Engineer: The binder covers a stretch of beta strands and neighbouring loops on a YaeQ family protein from Pseudomonadota.

The target sequence is: MALKATIFKVDLQVADLDRGHFADYALTIARHPSETDERMMVRLLAFALYASEDLSFGKGISTDDEAALWEIDPSGVIRLWIELGLPDETRLRKASHKADRAALITFGGRGVDVWWRTNAEALKRFGNLEVWQITPEDGAALAGLAERKMKFSCTLQEGTVYFEGLELHPIRLQ

The starting minibinder is: SNLSPEEKARLARKLTRNIKALAREKIYVAEAMKKVAKIEDREKRRKYSAHLERQMEYLKGQTREAKRALREVTA

The two are predicted to dock like this:
């Protein structure tokens, strides 16, 4: 018997002064049974950081052909491919080649440090790839917000992210 | 049901931290309002200001709820 995703509803208000993006979103997020609340909330944060009308979540279980989040314009061009976690170089190479821009949002504490030391040099060749780290403290705080129905406010200015009363400081790794 | 004294103390500390974070976020939104007020495009200025006003009202509401909860657990 296949396990079912849990459906979360989110009303998200975004004011991003760094990009000049101000919009409200009504989102439905499917949390896969193997997905933690932290990963789901990092997906939501990634949505806020890169929010646009054409940004969408991938279908819950990643395949070689699907991003965690991606922005696809009406003509089918992948403008942005977002990955989460600690993927291998092959997946990041695909993202970098198939999209105009790629982003990786890492989280998970000590595992990030080891992964970054192993992969940082190889990833430098991908000039359209940015890499961020959500600190363990910020990731845990985000996970604590998860509820089946959520209404969040997000304000971004000068690299600081206020997300529903949390003050988050994503770290640019690349 | 009723929280233990230890649970009340933990909740009070969490609420206090949250109230401080909300205060900082309101300052950020207020500063954003000042920047948006200088935008030359009138329709963008109106839209962005209205959005930030809704965010401020939301944050004020969250602050009031957190302060009420803090008073209840410390009563």
């Amino acid at each position: 018997m296949a396990l079912k995703a849990t459906i979360f509803k989110v009303d998200l208000q975004v004011a991003d002064l760094d990009r000049g993006h101000f919009a409200d979103y009504a989102l439905t997020i499917a949390r896969h049974p193997s997905e933690t609340d932290e990963r789901m909330m990092v997906r939501l944060l990634a949505f806020a950081l890169y929010a646009s009308e054409d940004l969408s979540f991938g279908k819950g279980i990643s395949t070689d052909d699907e991003a965690a989040l991606w922005e696809i314009d009406p003509s089918g061009v992948i403008r942005l491919w977002i990955e989460l976690g600690l993927p291998d170089e092959t997946r990041l190479r695909k993202a970098s080649h198939k999209a105009d821009r790629a982003a990786l949002i890492t989280f998970g504490g000590r595992g990030v440090d080891v992964w970054w030391r192993t992969n940082a040099e190889a990833l430098k060749r991908f000039g359209n790839l940015e890499v961020w780290q959500i600190t363990p403290e910020d990731g845990a705080a985000l996970a604590g917000l998860a509820e089946r129905k959520m209404k969040f406010s997000c304000t971004l200015q000068e690299g600081t992210v206020y997300f529903e009363g949390l003050e988050l400081h994503p770290i640019r790794l690349q | 049901s009723n929280l233990s004294p230890e649970e009340k103390a933990r909740l009070a500390r969490k609420l206090t931290r949250n109230i401080k974070a909300l205060a900082r976020e309101k300052i950020y939104v207020a500063e954003a309002m000042k920047k948006v007020a200088k935008i030359e495009d009138r329709e963008k200025r109106r839209k962005y200001s209205a959005h930030l006003e809704r965010q401020m009202e939301y944050l004020k509401g969250q602050t009031r709820e957190a302060k009420r909860a803090l008073r209840e657990v410390t009563a």

How do they fit together?

Analyst: Two binder helices lie across that surface. Helix 1 meets the target's L17, Y162 and G165, while helix 2 covers its F22 and polar residues including Q13, D24, S153 and E164. Every structure here, and every rise, fall or tie, is computed rather than measured.

Engineer: Call the best design so far the template. What does I39Y do in the first round?

Analyst: It ranks higher and becomes the template. The binder's I39, in a loop, has no lasting contact with the target, and tyrosine only grazes target L17. Binder Q55 also loses its hydrogen bond to the target's C154 backbone, so the contacts don't explain the gain.

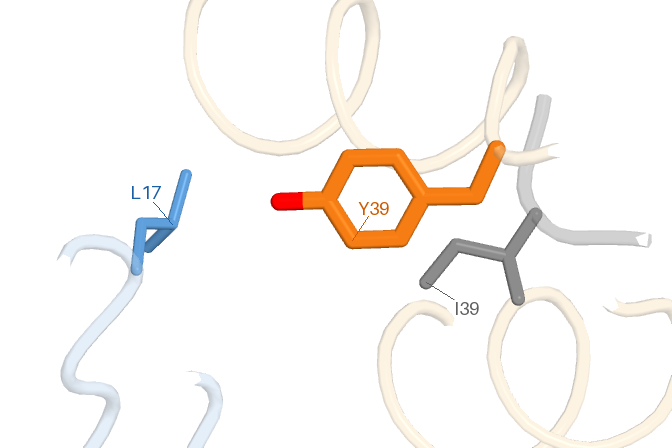
I39Y near target L17, with the old side chain gray, the new one orange and target residues blue. Here and below, any dashes link polar atoms that lie close in one sampled model; the description keeps to bonds found in a majority of the models.

Engineer: What about E25G+Y48F?

Analyst: That pair ranks far lower, and the binder cannot be placed reliably. In the template, E25 rests on target Y162 and hydrogen-bonds to the G165 backbone, while binder Y48 bonds to the target's G20 backbone. Glycine removes a side chain and may loosen helix 1, and phenylalanine lacks the hydroxyl. Either could be responsible.

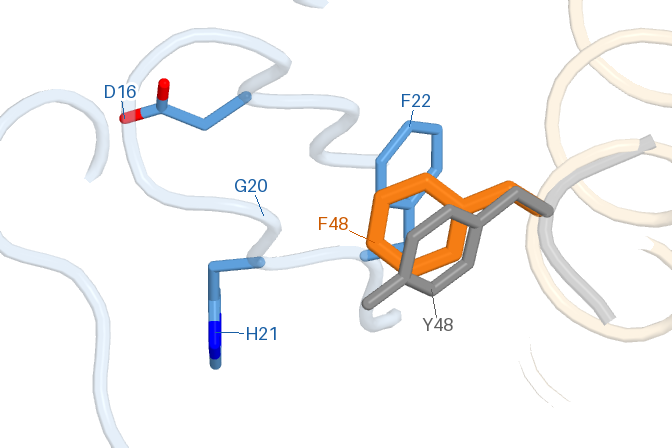
Y48F laid onto the earlier pose, beside target D16, G20, H21 and F22.

Engineer: And L22F+E25Q?

Analyst: It ranks far higher, and both helix 1 mutations carry forward. Binder L22 has no stable contact, whereas phenylalanine lies against target E164 and G165. Q25 keeps the contact with target Y162 and trades the G165 bond for hydrogen bonds to T155 and S153, including the S153 backbone. An amide both donates and accepts, which plausibly suits this strand, though neither mutation is isolated.

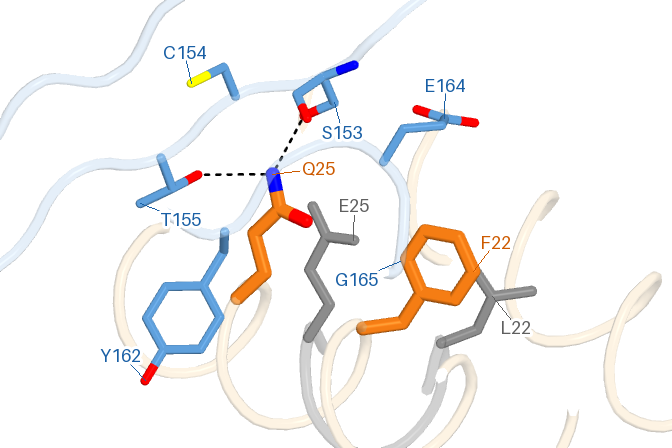
L22F+E25Q with target S153, T155, Y162, E164 and G165.

Engineer: How does N18L+Y58W fare?

Analyst: It ranks lower. Leucine loses N18's contact with target G165. On helix 2, tryptophan keeps Y58's hydrogen bond to target E164 but gives up Q13, S153 and the bond to the K151 backbone. The larger ring may fit poorly, although L18 could share the blame.

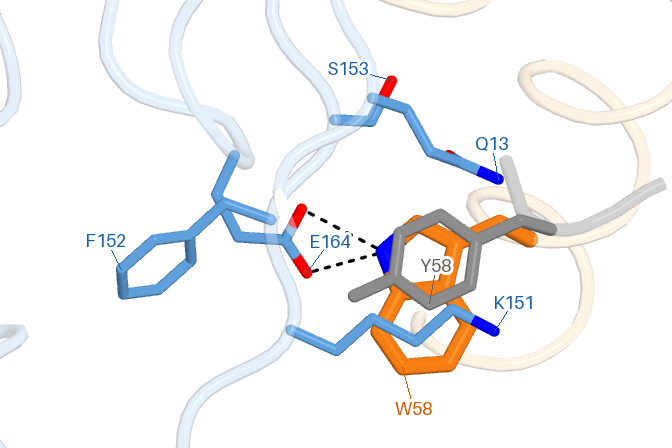
Y58W among target Q13, K151, S153 and E164.

Engineer: What comes of N18Q+Y28L+E31D+H51L?

Analyst: This set ranks higher and is the new template. On helix 2, L51 gives up histidine's hydrogen bonds to the target's D24 and V14 backbone and nestles against F22, A23 and D24. Binder Q55 takes over those bonds, releasing target S153. On helix 1, L28 adds target T155, Q18 stays on G165, and the shorter D31 hardly reaches L17. Sharing packing and bonding between L51 and Q55 may help, but the credit belongs to the group.

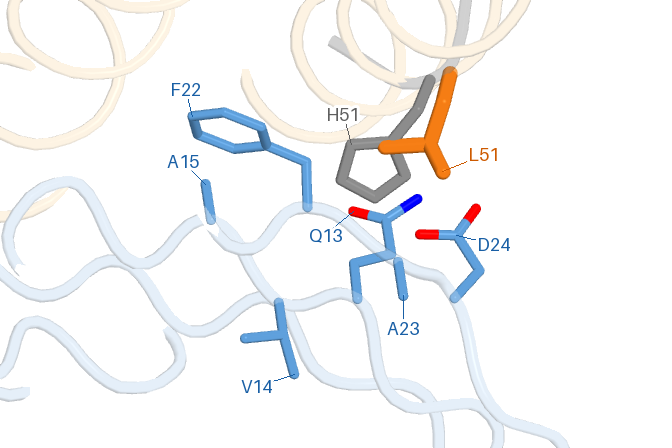
H51L beside target Q13, V14, F22, A23 and D24.

Engineer: Where does R17K+F22I land?

Analyst: About level, so the template stays. Binder R17 only skims target G165, while lysine forms a salt bridge with E137. Isoleucine keeps target G165 but loses E164. The changes may cancel, or both may matter little.

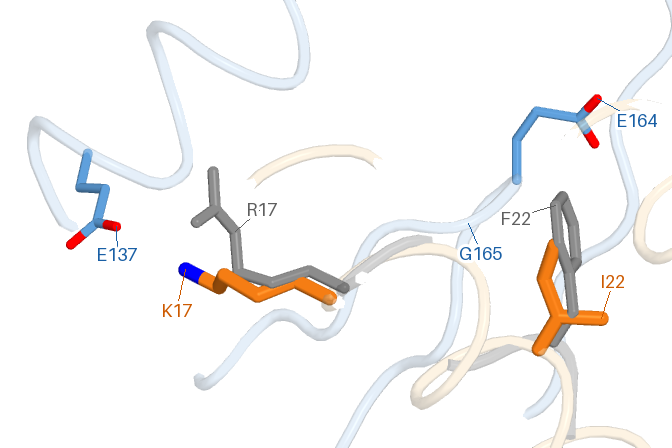
R17K+F22I with target E137, E164 and G165.

Engineer: And the binder's F22D alone?

Analyst: The rank hardly moves. Aspartate gives up the ring's packing against target E164 and merely brushes G165. That suggests the ring is dispensable in this template.

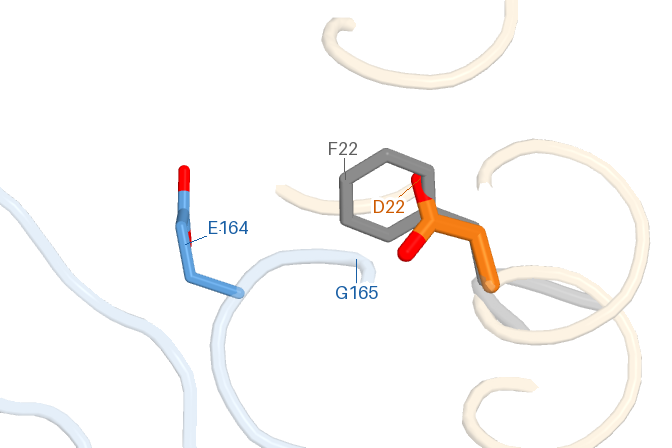
Binder F22D near target E164 and G165.

Engineer: What happens with Q25T+D31L+L52S+Y58N?

Analyst: It ranks far lower, with no trustworthy placement. Threonine and asparagine may be too short to replace Q25 and Y58 around target S153, and serine removes the hydrophobic side chain that L52 lays on target F22. Binder D31 has little contact to lose. The individual costs can't be separated.

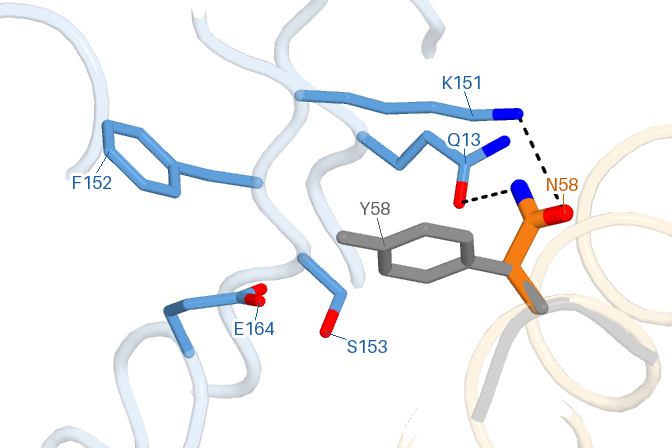
Y58N with target Q13, K151, S153 and E164.

Engineer: How about K8R+A21I+Q25E+Y58H?

Analyst: Roughly a tie, and nothing carries forward. Binder position 8 stays out of contact, and I21 extends from target G165 to L166 and E167. E25 still bonds to the target's S153 and T155 side chains but loses the S153 backbone, while H58 preserves tyrosine's hydrogen bonds. Similar reach and polarity seem sufficient here, unless the added packing masks a loss.

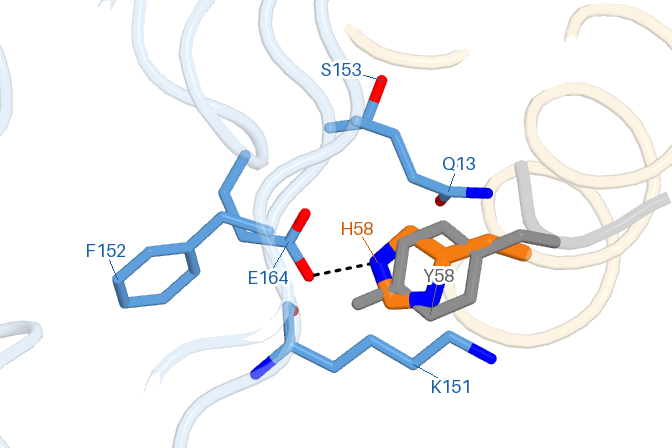
Y58H beside target Q13, K151, S153 and E164.

Engineer: What does Y58H do by itself?

Analyst: It also ranks about the same. This time histidine keeps the hydrogen bond to target E164 but loses the S153 packing and the K151 backbone bond. Those contacts therefore look optional, and a smaller polar ring appears adequate.

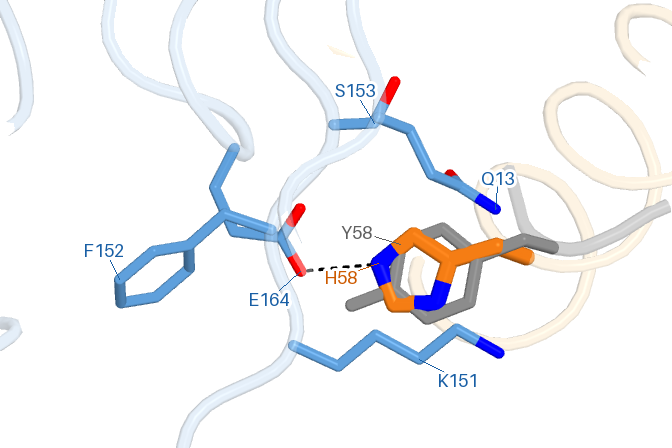
Y58H alone, with target Q13, K151, S153 and E164.

Engineer: And R24F+A32W+L51N+Y58S?

Analyst: This round ranks far lower, and the binder shifts. S58 loses all of tyrosine's steady contacts, and F24 moves from target Y162 to Q157. N51 bonds to the target's V14 backbone but leaves A23 and D24. Where alanine fits against target L17 and F22, W32 spreads onto R19 and G20 too. Its bulk may displace the binder just as serine removes an anchor.

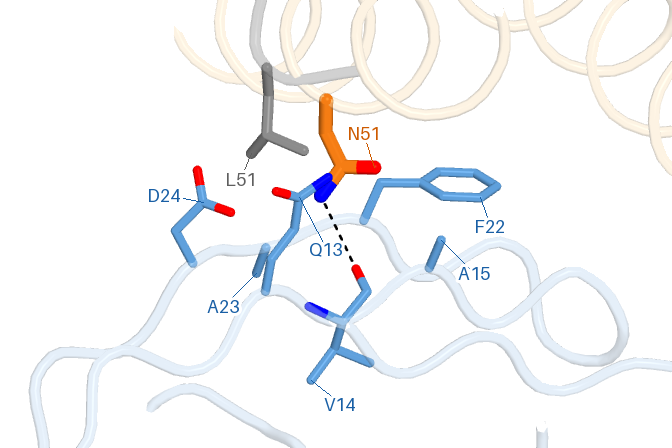
L51N near target V14, F22, A23 and D24.

Engineer: How does L51V compare?

Analyst: It ranks alongside the template, which keeps leucine. Valine still touches target F22 and A23 but no longer D24, so a smaller hydrophobic side chain seems enough.

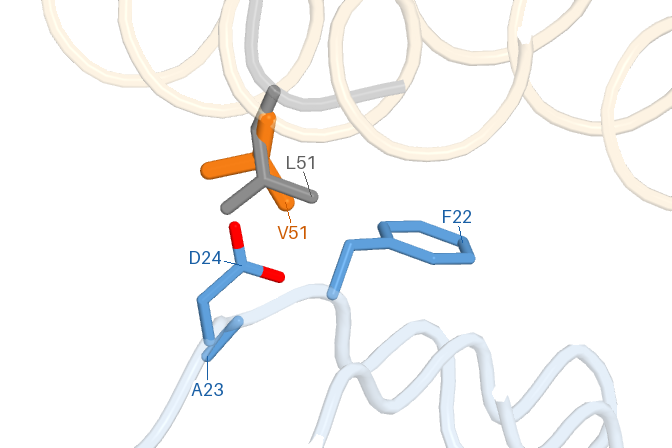
L51V with target F22, A23 and D24.

Engineer: What about R24Q+Q25R?

Analyst: The variant ranks far lower. Q24 stays on target Y162, and R25 keeps the hydrogen bonds to S153 and T155 while adding the E164 backbone. However, binder A21 and L59 lose their packing on target G165 and S153, respectively. The long, charged arginine may be hard to accommodate despite its bonds, but it isn't tested alone.

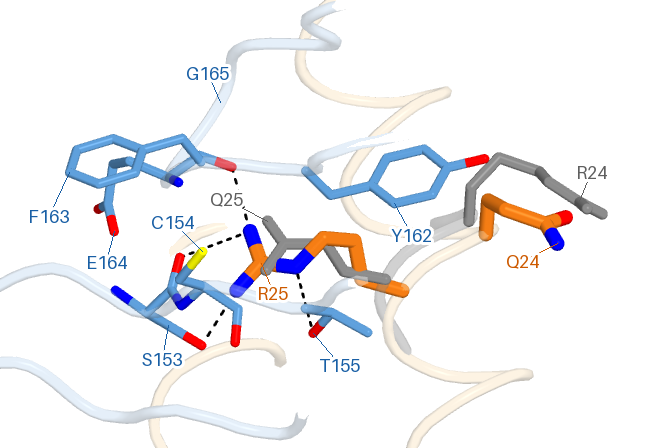
R24Q+Q25R among target S153, T155, Y162, E164 and G165.

Engineer: Where does A21I+F22R+R24I+Y58L rank?

Analyst: Lower than the template. I21 broadens its packing around target G165, I24 stays on Y162, and R22 swaps packing for a salt bridge with target E164. L58 still touches target Q13 and K151, but its side chain cannot hydrogen-bond. Losing that polar ring is a plausible cause, though the other mutations may contribute.

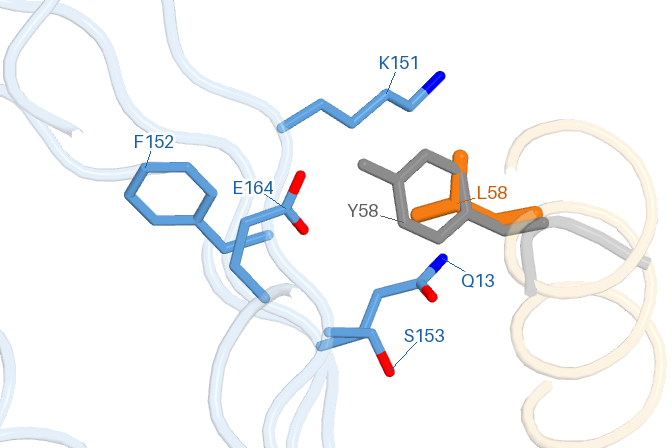
Y58L beside target Q13, K151, S153 and E164.

Engineer: And F22H+Q25V+V36L+Y58Q?

Analyst: It ranks far lower, with a placement too uncertain to read new contacts from. Valine cannot reproduce Q25's hydrogen bonds to target S153 and T155, and glutamine lacks Y58's ring. The other mutations alter side chains that meet target G165 and F22, so no single cause emerges.

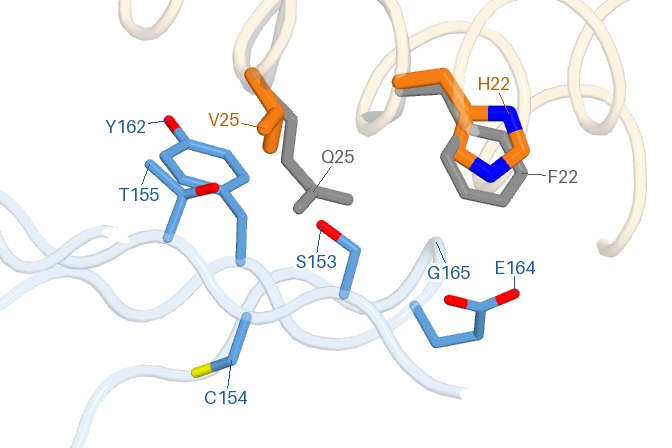
F22H+Q25V laid onto the earlier pose, with target S153, T155, Y162, E164 and G165.

Engineer: What does F22Y+Q25R+K35V+Q55Y give?

Analyst: A far lower rank, with the binder sitting differently. R25 leaves target S153 and T155 for Q157, E158 and T160. Y55 leaves target Q13, V14 and D24 for T155, Q157 and Y162, while binder Y22 and V35 make no lasting contact. The larger residues at 25 and 55 may not fit the original arrangement.

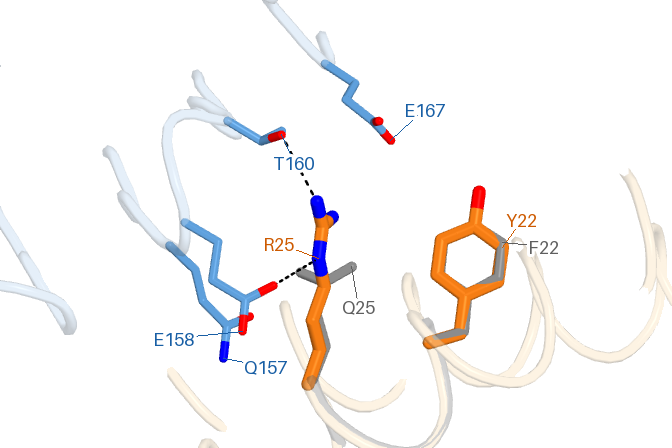
F22Y+Q25R with the old binder laid onto the new pose, near target Q157, E158, T160 and E167.

Engineer: How does D31L+R54K do?

Analyst: Its rank is essentially unchanged, so the template stands. Both positions go from glancing contact to something firmer: L31 lies against target L17, and K54 forms a salt bridge with target D24. Meanwhile binder L28 loses target L17, and L51 loses target F22 and A23, which may offset those gains.

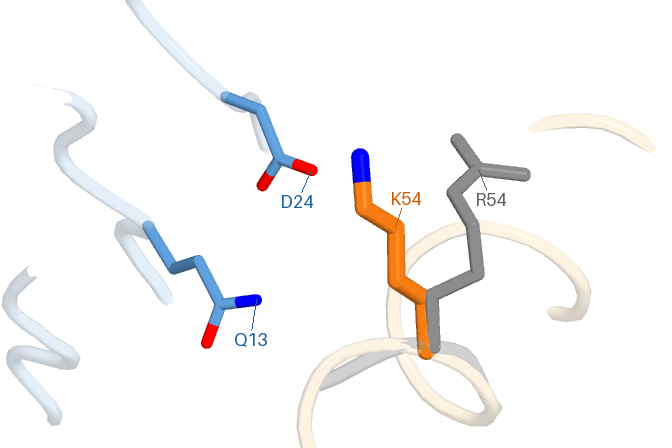
R54K with target Q13 and D24.

Engineer: Which design ranks highest overall?

Analyst: The one carrying N18Q+L22F+E25Q+Y28L+E31D+I39Y+H51L. It ranks far higher than the start, and its interface is predicted with confidence.

Its sequence is: SNLSPEEKARLARKLTRQIKAFARQKILVADAMKKVAKYEDREKRRKYSALLERQMEYLKGQTREAKRALREVTA

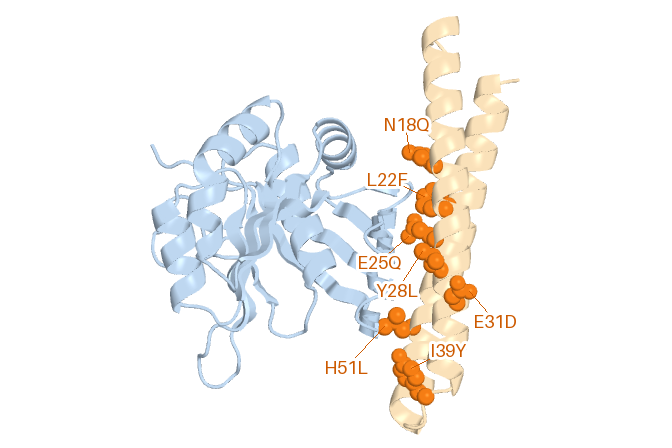
The whole final complex, with the target pale blue, the binder pale orange and side chains that differ from the start as orange spheres.

Engineer: So what does this target want from a binder?

Analyst: The predictions favor well-sized polar side chains facing the strands. Binder position 25 suits glutamine, bonding to target S153 and T155, with glutamate tolerated in one combination. Position 58 suits tyrosine or histidine, lying against target K151 and bonding to E164. Binder Q55 adds bonds to target V14 and D24, and Q62, never varied, bonds to target E164.

They also favor hydrophobic cover over the target's L17 and F22, supplied by binder L28, A32, V36, Y48, L52 and leucine or valine at 51. Binder position 22 is permissive, and variants with extra salt bridges bring no net gain.

The changes to avoid are glycine, beta-branched residues or arginine at 25, tryptophan or nonaromatic residues at 58, and bulky rings at 32 or 55. Each comes from a combination of mutations, so these warnings are inferences from the predicted rankings.